Client: My target is adenosylcobinamide kinase from Eubacterium, or possibly one domain of it, and I have a 68-residue minibinder to start from.

Target: MLTLIIGGSGSGKSSFGEELAQKSNSKLYYLATMIPYGDEGKRRVERHLKLRKGKGFETIEEYMDIGNIDIPYGSCVLLEDLPNLVANNMFTKNPQKDINMFIVNGIVQLYNKVENMIIITGDVFSDGEKYDSLTNKYIRILASINNAVAEKADRVYEVVCGIDILLKREE

Starting binder: DEKEEVKEEILEAAEELMERLEESDDDEESDELADWIRRVFHMLFDGGRDIDDYEEALEEILEILEEI

A model of the two together, with the target as the first chain:
């Protein structure tokens, strides 16, 4: 099953994703895409690692190429998150020529290995002011990937103020 | 409103960081520049930050641009 969770920071999207993953009978993996920056970033990561390990997750750190991670077949994967994965691939010296295709193909490759995949993303339109060309490019790429994943997903949720809202359910 | 103006200044500085990244021949410098740009976008789209967080980030970005 492929699930997409959309929400802003502090919405409860991470807790909701963890709860969904814990309902799986498979081995739980947390796929971390956020690069820790500085001592505070590293302390945040360590704190979250301890909490997630207590919930049964094994953490995989992969910031760029999620399609080639080494993960047991039939696992459950919680990917947090698409915004950072897009930023990591976009803002590097030699970015992929088609970042949309690279990331979507990586998601499909990973999904073919697992029983359950839960993807956490941000709501691009909640910050939708006109920006410079670089920001507009990021927003466009993230929105395109969010739409592609939502089309493939069996479930799409929005989380707002700790409330999960089912937006899509496959028949 | 004032928060959005600081965000715009941060994004303008990030554009300059990206131009510098594209011109860089030094792998260590390129990695540092890319890390800062990614940090900027994570901060801007991780909502719930206050204006003081954005102002501190802008100061750090401007310091990096002056060093390179």
């Amino acid at each position: 099953m492929l699930t997409l969770i959309i929400g802003g920071s502090g919405s409860g999207k991470s807790s909701f994703g963890e709860e969904l993953a814990q309902k799986s009978n498979s081995k739980l993996y947390y796929l971390a895409t956020m690069i820790p920056y500085g001592d505070e970033g590293k302390r945040r990561v360590e704190r979250h690692l301890k909490l997630r390990k207590g919930k049964g997750f094994e953490t995989i750190e992969e910031y760029m190429d999620i399609g080639n991670i080494d993960i047991p077949y039939g696992s459950c994967v919680l990917l947090e998150d698409l915004p950072n994965l897009v930023a990591n691939n976009m803002f590097t010296k030699n970015p992929q020529k088609d970042i949309n295709m690279f990331i979507v193909n990586g998601i499909v490759q990973l999904y073919n290995k697992v029983e359950n995949m839960i993807i956490i993303t941000g709501d691009v339109f909640s910050d939708g002011e006109k920006y410079d060309s670089l920001t507009n490019k990021y927003i466009r790429i993230l929105a395109s990937i969010n739409n592609a994943v939502a089309e493939k997903a069996d479930r799409v949720y929005e989380v707002v103020c700790g409330i999960d809202i089912l937006l899509k359910r496959e028949e | 409103d004032e928060k959005e103006e600081v965000k715009e200044e941060i994004l303008e500085a990030a554009e300059e960081l990206m131009e510098r990244l594209e011109e860089s021949d030094d792998d260590e410098e390129s990695d540092e520049l890319a890390d800062w740009i990614r940090r900027v976008f994570h901060m801007l789209f991780d909502g719930g930050r206050d204006i003081d967080d954005y102002e501190e980030a802008l100061e750090e970005i401007l310091e990096i641009l002056e060093e390179i």

What is the site like?

Consultant: It spans helices and loops, mixing aromatic, aliphatic and polar side chains. The starting binder has no reliable placement there. All structures and effects on binding here are predictions, and may be mistaken.

Client: The first round puts tyrosine in place of the binder's Glu15, asparagine in place of Asp35 and valine in place of Ile37. What happens?

Consultant: With no settled pose, the old residues have no known partners. The combination is computed to be unfavorable. It remains unplaced, so contacts offer no explanation, and the starting design stays.

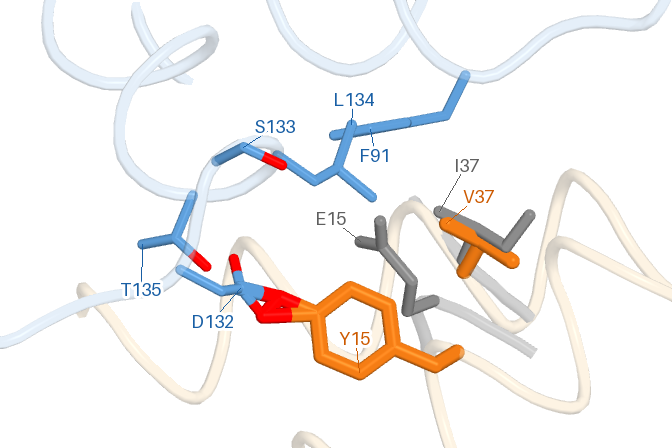
Tyrosine in place of Glu15 and valine in place of Ile37, with target Phe91 and Asp132 to Thr135; old side chains are gray, new ones orange and target residues blue. Each close-up shows one of several predicted models, with close polar atoms joined by dashes; the discussion ignores those that don't recur across predictions.

Client: What about arginine in place of Glu8 and leucine in place of Ile10?

Consultant: Both begin in the first helix of that unplaced binder. The result is a large predicted gain, and this becomes the best design so far. The binder now settles on the target, though neither new residue makes a lasting contact, leaving the cause unclear.

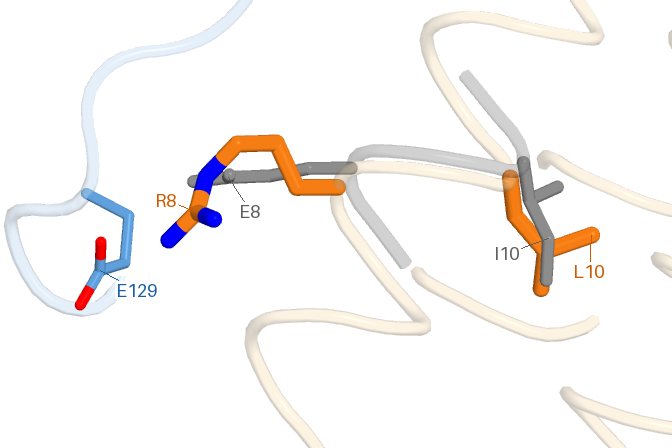
Arginine in place of Glu8 and leucine in place of Ile10, with target Glu129.

Client: Next, alanine in place of Gly47 and glutamate in place of Gly48?

Consultant: In this binder loop, Gly47's backbone hydrogen-bonds to target Ser9, while Gly48 has no regular partner. The pair is predicted to boost binding and is carried forward. Ala47 rests against Ser9, Glu48 forms a salt bridge with target Arg44, and binder Arg8 pairs with target Glu129. Complementary charges probably help, though neither edit is tested alone.

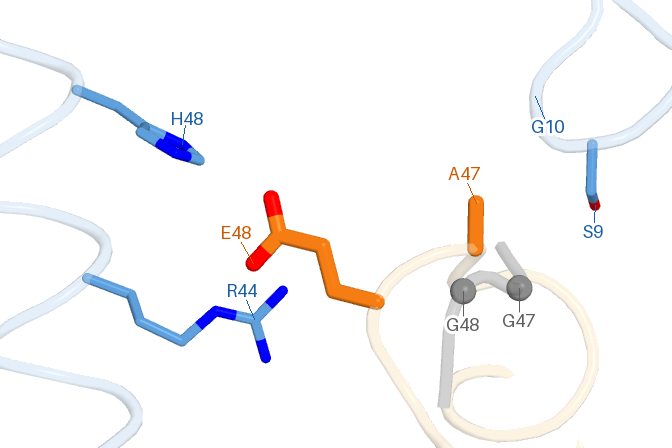
Alanine in place of Gly47 and glutamate in place of Gly48, with target Ser9 and Arg44, the earlier binder overlaid on the new pose.

Client: And tyrosine in place of both Ile37 and Arg49?

Consultant: Ile37, in the second helix, lies against target Phe91, and the loop's Arg49 sits near the like-charged target Arg44. A large loss is predicted, and the edits are dropped. The binder loses its reliable pose. Perhaps a ring crowds Phe91, outweighing any relief from repulsion.

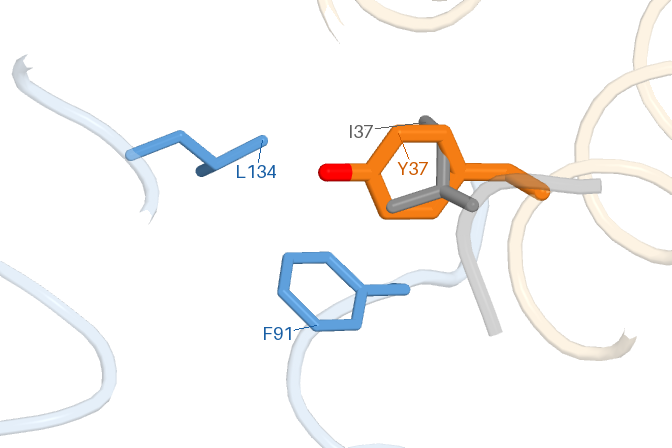
Tyrosine in place of Ile37, with target Phe91 and Leu134.

Client: How about aspartate in place of Glu15 and proline in place of Ser30?

Consultant: Glu15 touches target Leu134 and the like-charged Asp132, and hydrogen-bonds to Ser133's backbone. Ser30 touches target Lys93. This is computed to be strongly unfavorable, so neither stays. Asp15 shifts its hydrogen bond to Leu134's backbone and Pro30 still meets Lys93, but binder Leu11 and Phe45 each lose a contact. Proline may strain the second helix.

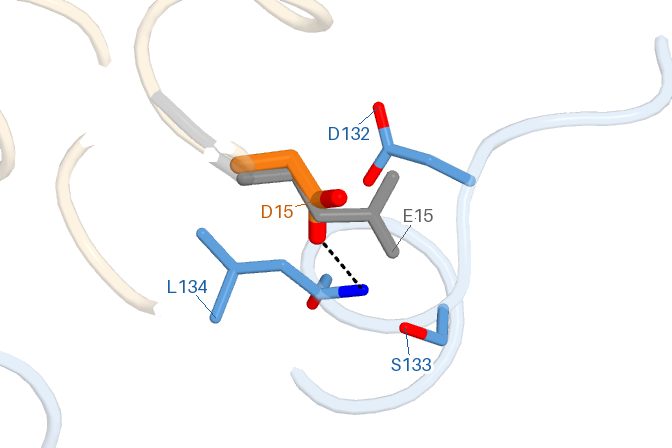
Aspartate in place of Glu15, with target Asp132, Ser133 and Leu134.

Client: Then leucine in place of Asp27 and glutamate in place of Ala34?

Consultant: Asp27 forms a salt bridge with target Lys93, and Ala34 grazes target Phe91 and Thr92. The pair is predicted to diminish binding sharply and is discarded. Glu34 hydrogen-bonds to Thr92 and Lys93's backbone, but Leu27 finds no partner. The new bonds may not repay the broken bridge and lost packing on target Phe125.

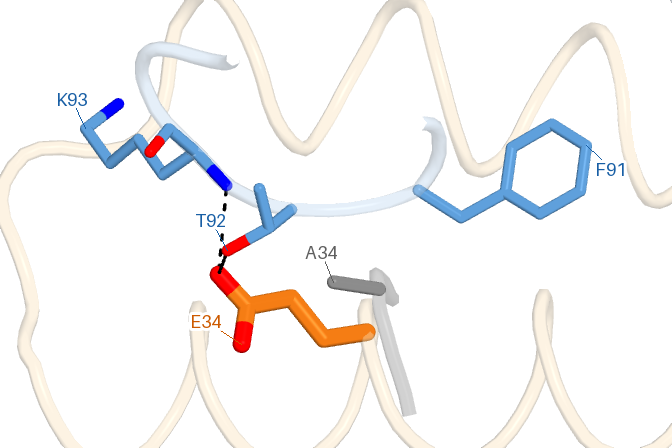
Glutamate in place of Ala34, with target Phe91, Thr92 and Lys93.

Client: Suppose aspartate in place of Glu15 comes with isoleucine in place of Arg39?

Consultant: Glu15 has its contacts along target Asp132 to Leu134, and Arg39 leans on target Tyr37. That gives a predicted loss and is set aside. Ile39 keeps the Tyr37 contact, but Asp15 touches only Asp132. The shorter acid may keep the repulsion while giving up useful contacts.

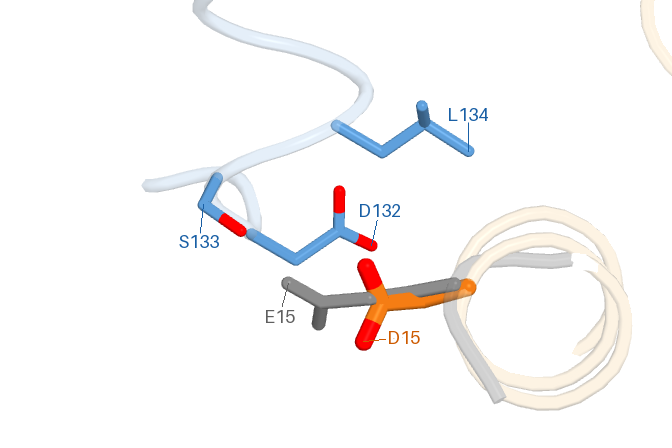
Aspartate in place of Glu15, with target Asp132, Ser133 and Leu134.

Client: And serine in place of Glu15, with phenylalanine in place of Arg39?

Consultant: The old residues again meet the target's Asp132 stretch and Tyr37. This is computed to be unfavorable and is not kept. Ser15 hydrogen-bonds to Asp132 and touches Leu134, and Phe39 meets Tyr37, but binder Glu48 loses its bridge to Arg44. Removing the repulsion apparently isn't enough in this pairing.

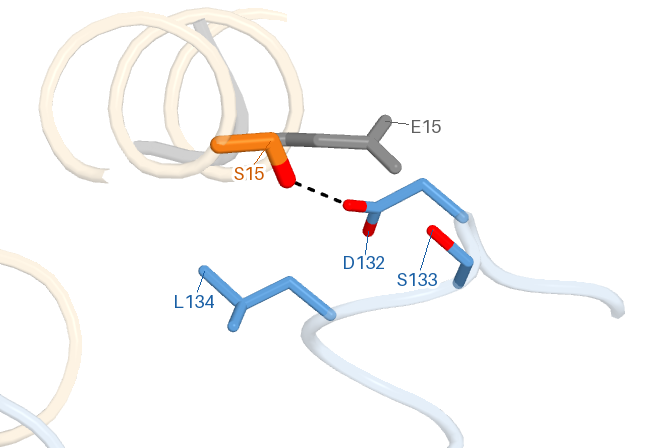
Serine in place of Glu15, with target Asp132, Ser133 and Leu134.

Client: What of tyrosine in place of Leu11 and proline in place of Ala34?

Consultant: Leu11 nestles against target Phe125, Tyr131 and Thr135, while Ala34 skims Phe91 and Thr92. The predicted loss is large, so both are dropped. No dependable pose remains. Tyrosine may be too bulky, proline may disrupt the helix, or both.

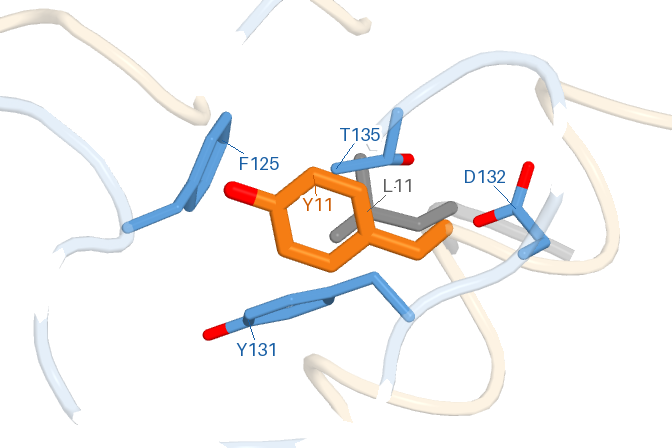
Tyrosine in place of Leu11, with target Phe125, Tyr131 and Thr135, the variant overlaid on the earlier pose.

Client: Asparagine in place of Leu11 and serine in place of Ala47?

Consultant: Leu11 occupies that largely aromatic patch, and Ala47 touches target Ser9. These are predicted to diminish binding greatly and are left behind. Asn11 hydrogen-bonds to Thr135 but loses both rings, and Ser47 only brushes Ser9. A polar amide probably substitutes poorly for hydrophobic packing.

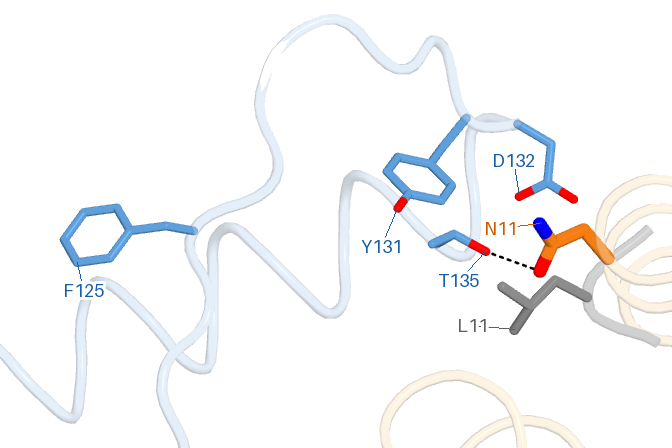
Asparagine in place of Leu11, with target Phe125, Tyr131 and Thr135.

Client: What if leucine goes in place of both Phe41 and Phe45?

Consultant: Phe41 contacts target Phe91, Phe125 and Tyr138. Phe45 contacts target Pro83, Asn84, Val124, Phe125 and Tyr138, and its backbone hydrogen-bonds to Ser9. The change is computed to be highly unfavorable, and the phenylalanines stay. The variant has no reliable pose, suggesting that this surface needs at least one of the broad rings.

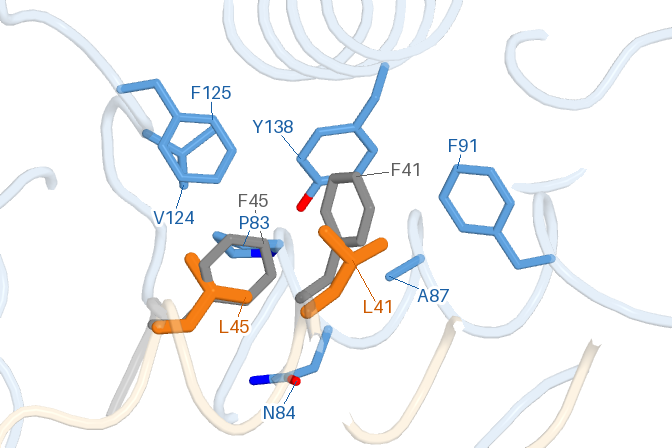
Leucine in place of Phe41 and Phe45, with target Pro83, Phe91, Phe125 and Tyr138.

Client: Threonine in place of Leu21 and isoleucine in place of Arg39?

Consultant: Leu21 lightly touches target Thr92, and Arg39 rests on target Tyr37. A large predicted loss rules this pair out. Ile39 still meets Tyr37, Thr21 has no partner, and binder Arg8 loses its salt bridge. Leucine may support the binder's own fold, but these contacts cannot show that.

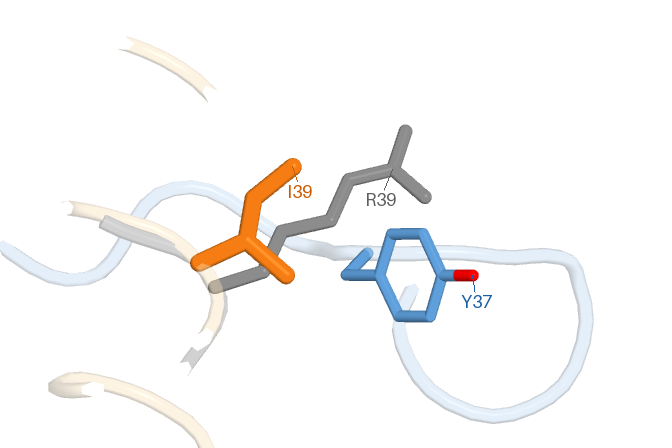
Isoleucine in place of Arg39, with target Tyr37.

Client: Now asparagine in place of Glu4 and glutamate in place of Asp46?

Consultant: Glu4 lies near the like-charged target Asp127, and Asp46 forms a salt bridge with target Arg44. Predicted binding is essentially unchanged, so the best design so far stands. Asn4 makes no lasting contact, and Glu46 keeps the bridge while binder Glu48 loses its own. Small gains and losses may cancel.

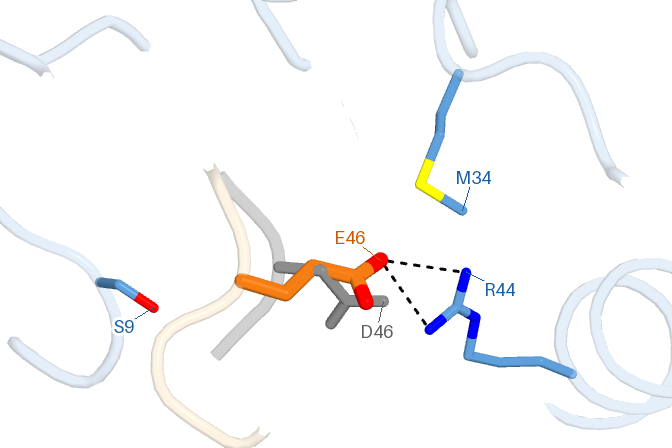
Glutamate in place of Asp46, with target Ser9, Met34 and Arg44.

Client: How does leucine in place of Asp35 fare with asparagine in place of Asp46?

Consultant: Asp35 just reaches target Tyr37, and Asp46 pairs with Arg44. They bring a steep predicted loss and are not retained. Leu35 settles against Tyr37 and Asn46 hydrogen-bonds to target Asn84, but the bridge and contacts with target Ser9 disappear. Removing an acid near Arg44 without replacing it may be costly.

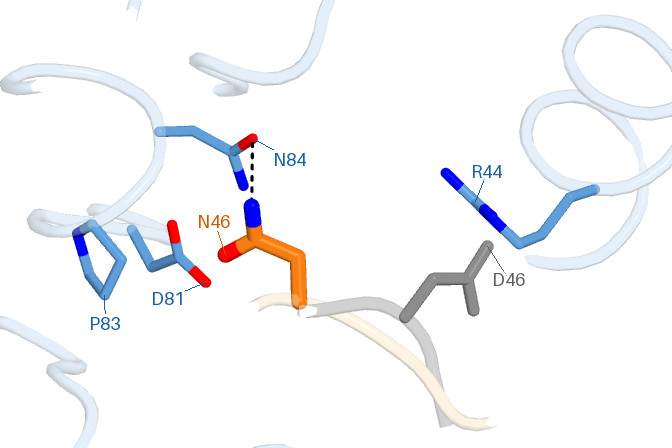
Asparagine in place of Asp46, with target Arg44, Pro83 and Asn84.

Client: And valine in place of Leu11, with lysine in place of Glu48?

Consultant: Leu11 sits against target Phe125, Tyr131 and Thr135, and Glu48 pairs with Arg44. This is computed to be very unfavorable and is dropped. Val11 only grazes Thr135, and Lys48 has no partner. Valine is probably too short, and lysine cannot form a salt bridge with arginine.

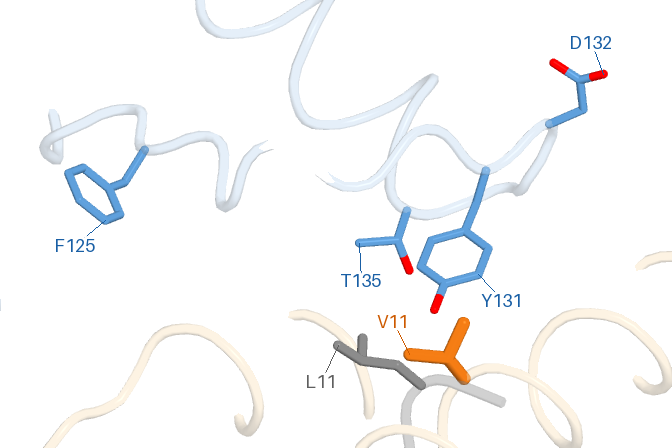
Valine in place of Leu11, with target Phe125, Tyr131 and Thr135.

Client: What about tyrosine in place of Asp35, glutamate in place of His42 and histidine in place of Asp46?

Consultant: Asp35 skims target Tyr37, His42 lies against it, and Asp46 pairs with Arg44. The trio is predicted to boost binding and is carried forward. The pose shifts: binder Tyr35 packs against Tyr37, Glu42 takes over the Arg44 bridge, and His46 touches target Pro83 and hydrogen-bonds to Tyr138. Relocating the acid plausibly frees position 46 for other contacts, though no edit earns credit alone.

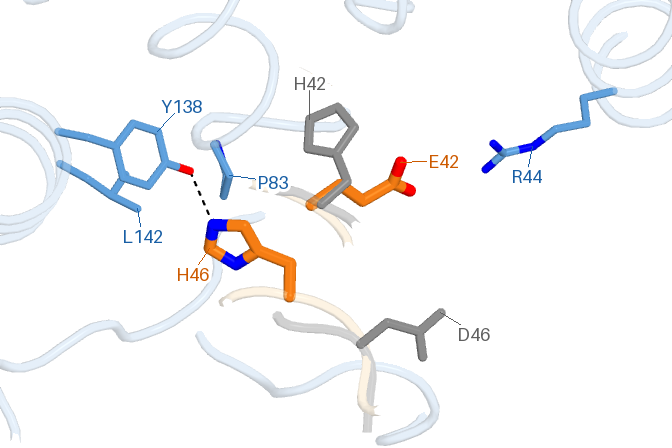
Histidine in place of Asp46 and glutamate in place of His42, with target Arg44, Pro83 and Tyr138, the earlier binder overlaid on the new pose.

Client: Which design is best overall?

Consultant: That one, with a confidently modelled interface and a large predicted gain over the start. It carries Arg8, Leu10, Tyr35, Glu42, His46, Ala47 and Glu48.

Final binder: DEKEEVKRELLEAAEELMERLEESDDDEESDELAYWIRRVFEMLFHAERDIDDYEEALEEILEILEEI

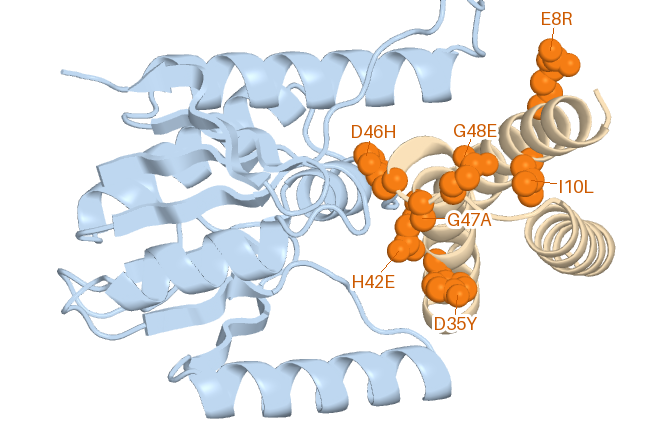
The final complex, with the target pale blue, the binder pale orange and side chains that differ from the start as orange spheres.

Client: So what does this target want from a binder?

Consultant: The predictions favor a hydrophobic center. The binder's Phe41 meets target Phe91, Leu134, Thr135 and Tyr138, and its Phe45 meets Thr135 and Ile139. Its Leu11 covers Tyr131 and Thr135, while its Met18, Leu21 and Ile37 gather around Phe91.

Around that, they favor a positive binder residue at 8 for target Glu129, an acid at 42 for Arg44, an aromatic ring at 35 for Tyr37, and a hydrogen-bonding ring at 46 for Tyr138.

They weigh against shrinking both phenylalanines, putting shorter, polar or bulkier residues at 11, shortening Glu15, adding prolines to the second helix, and removing acids near Arg44 without replacement. Since the edits come in groups, each single-position preference remains an inference.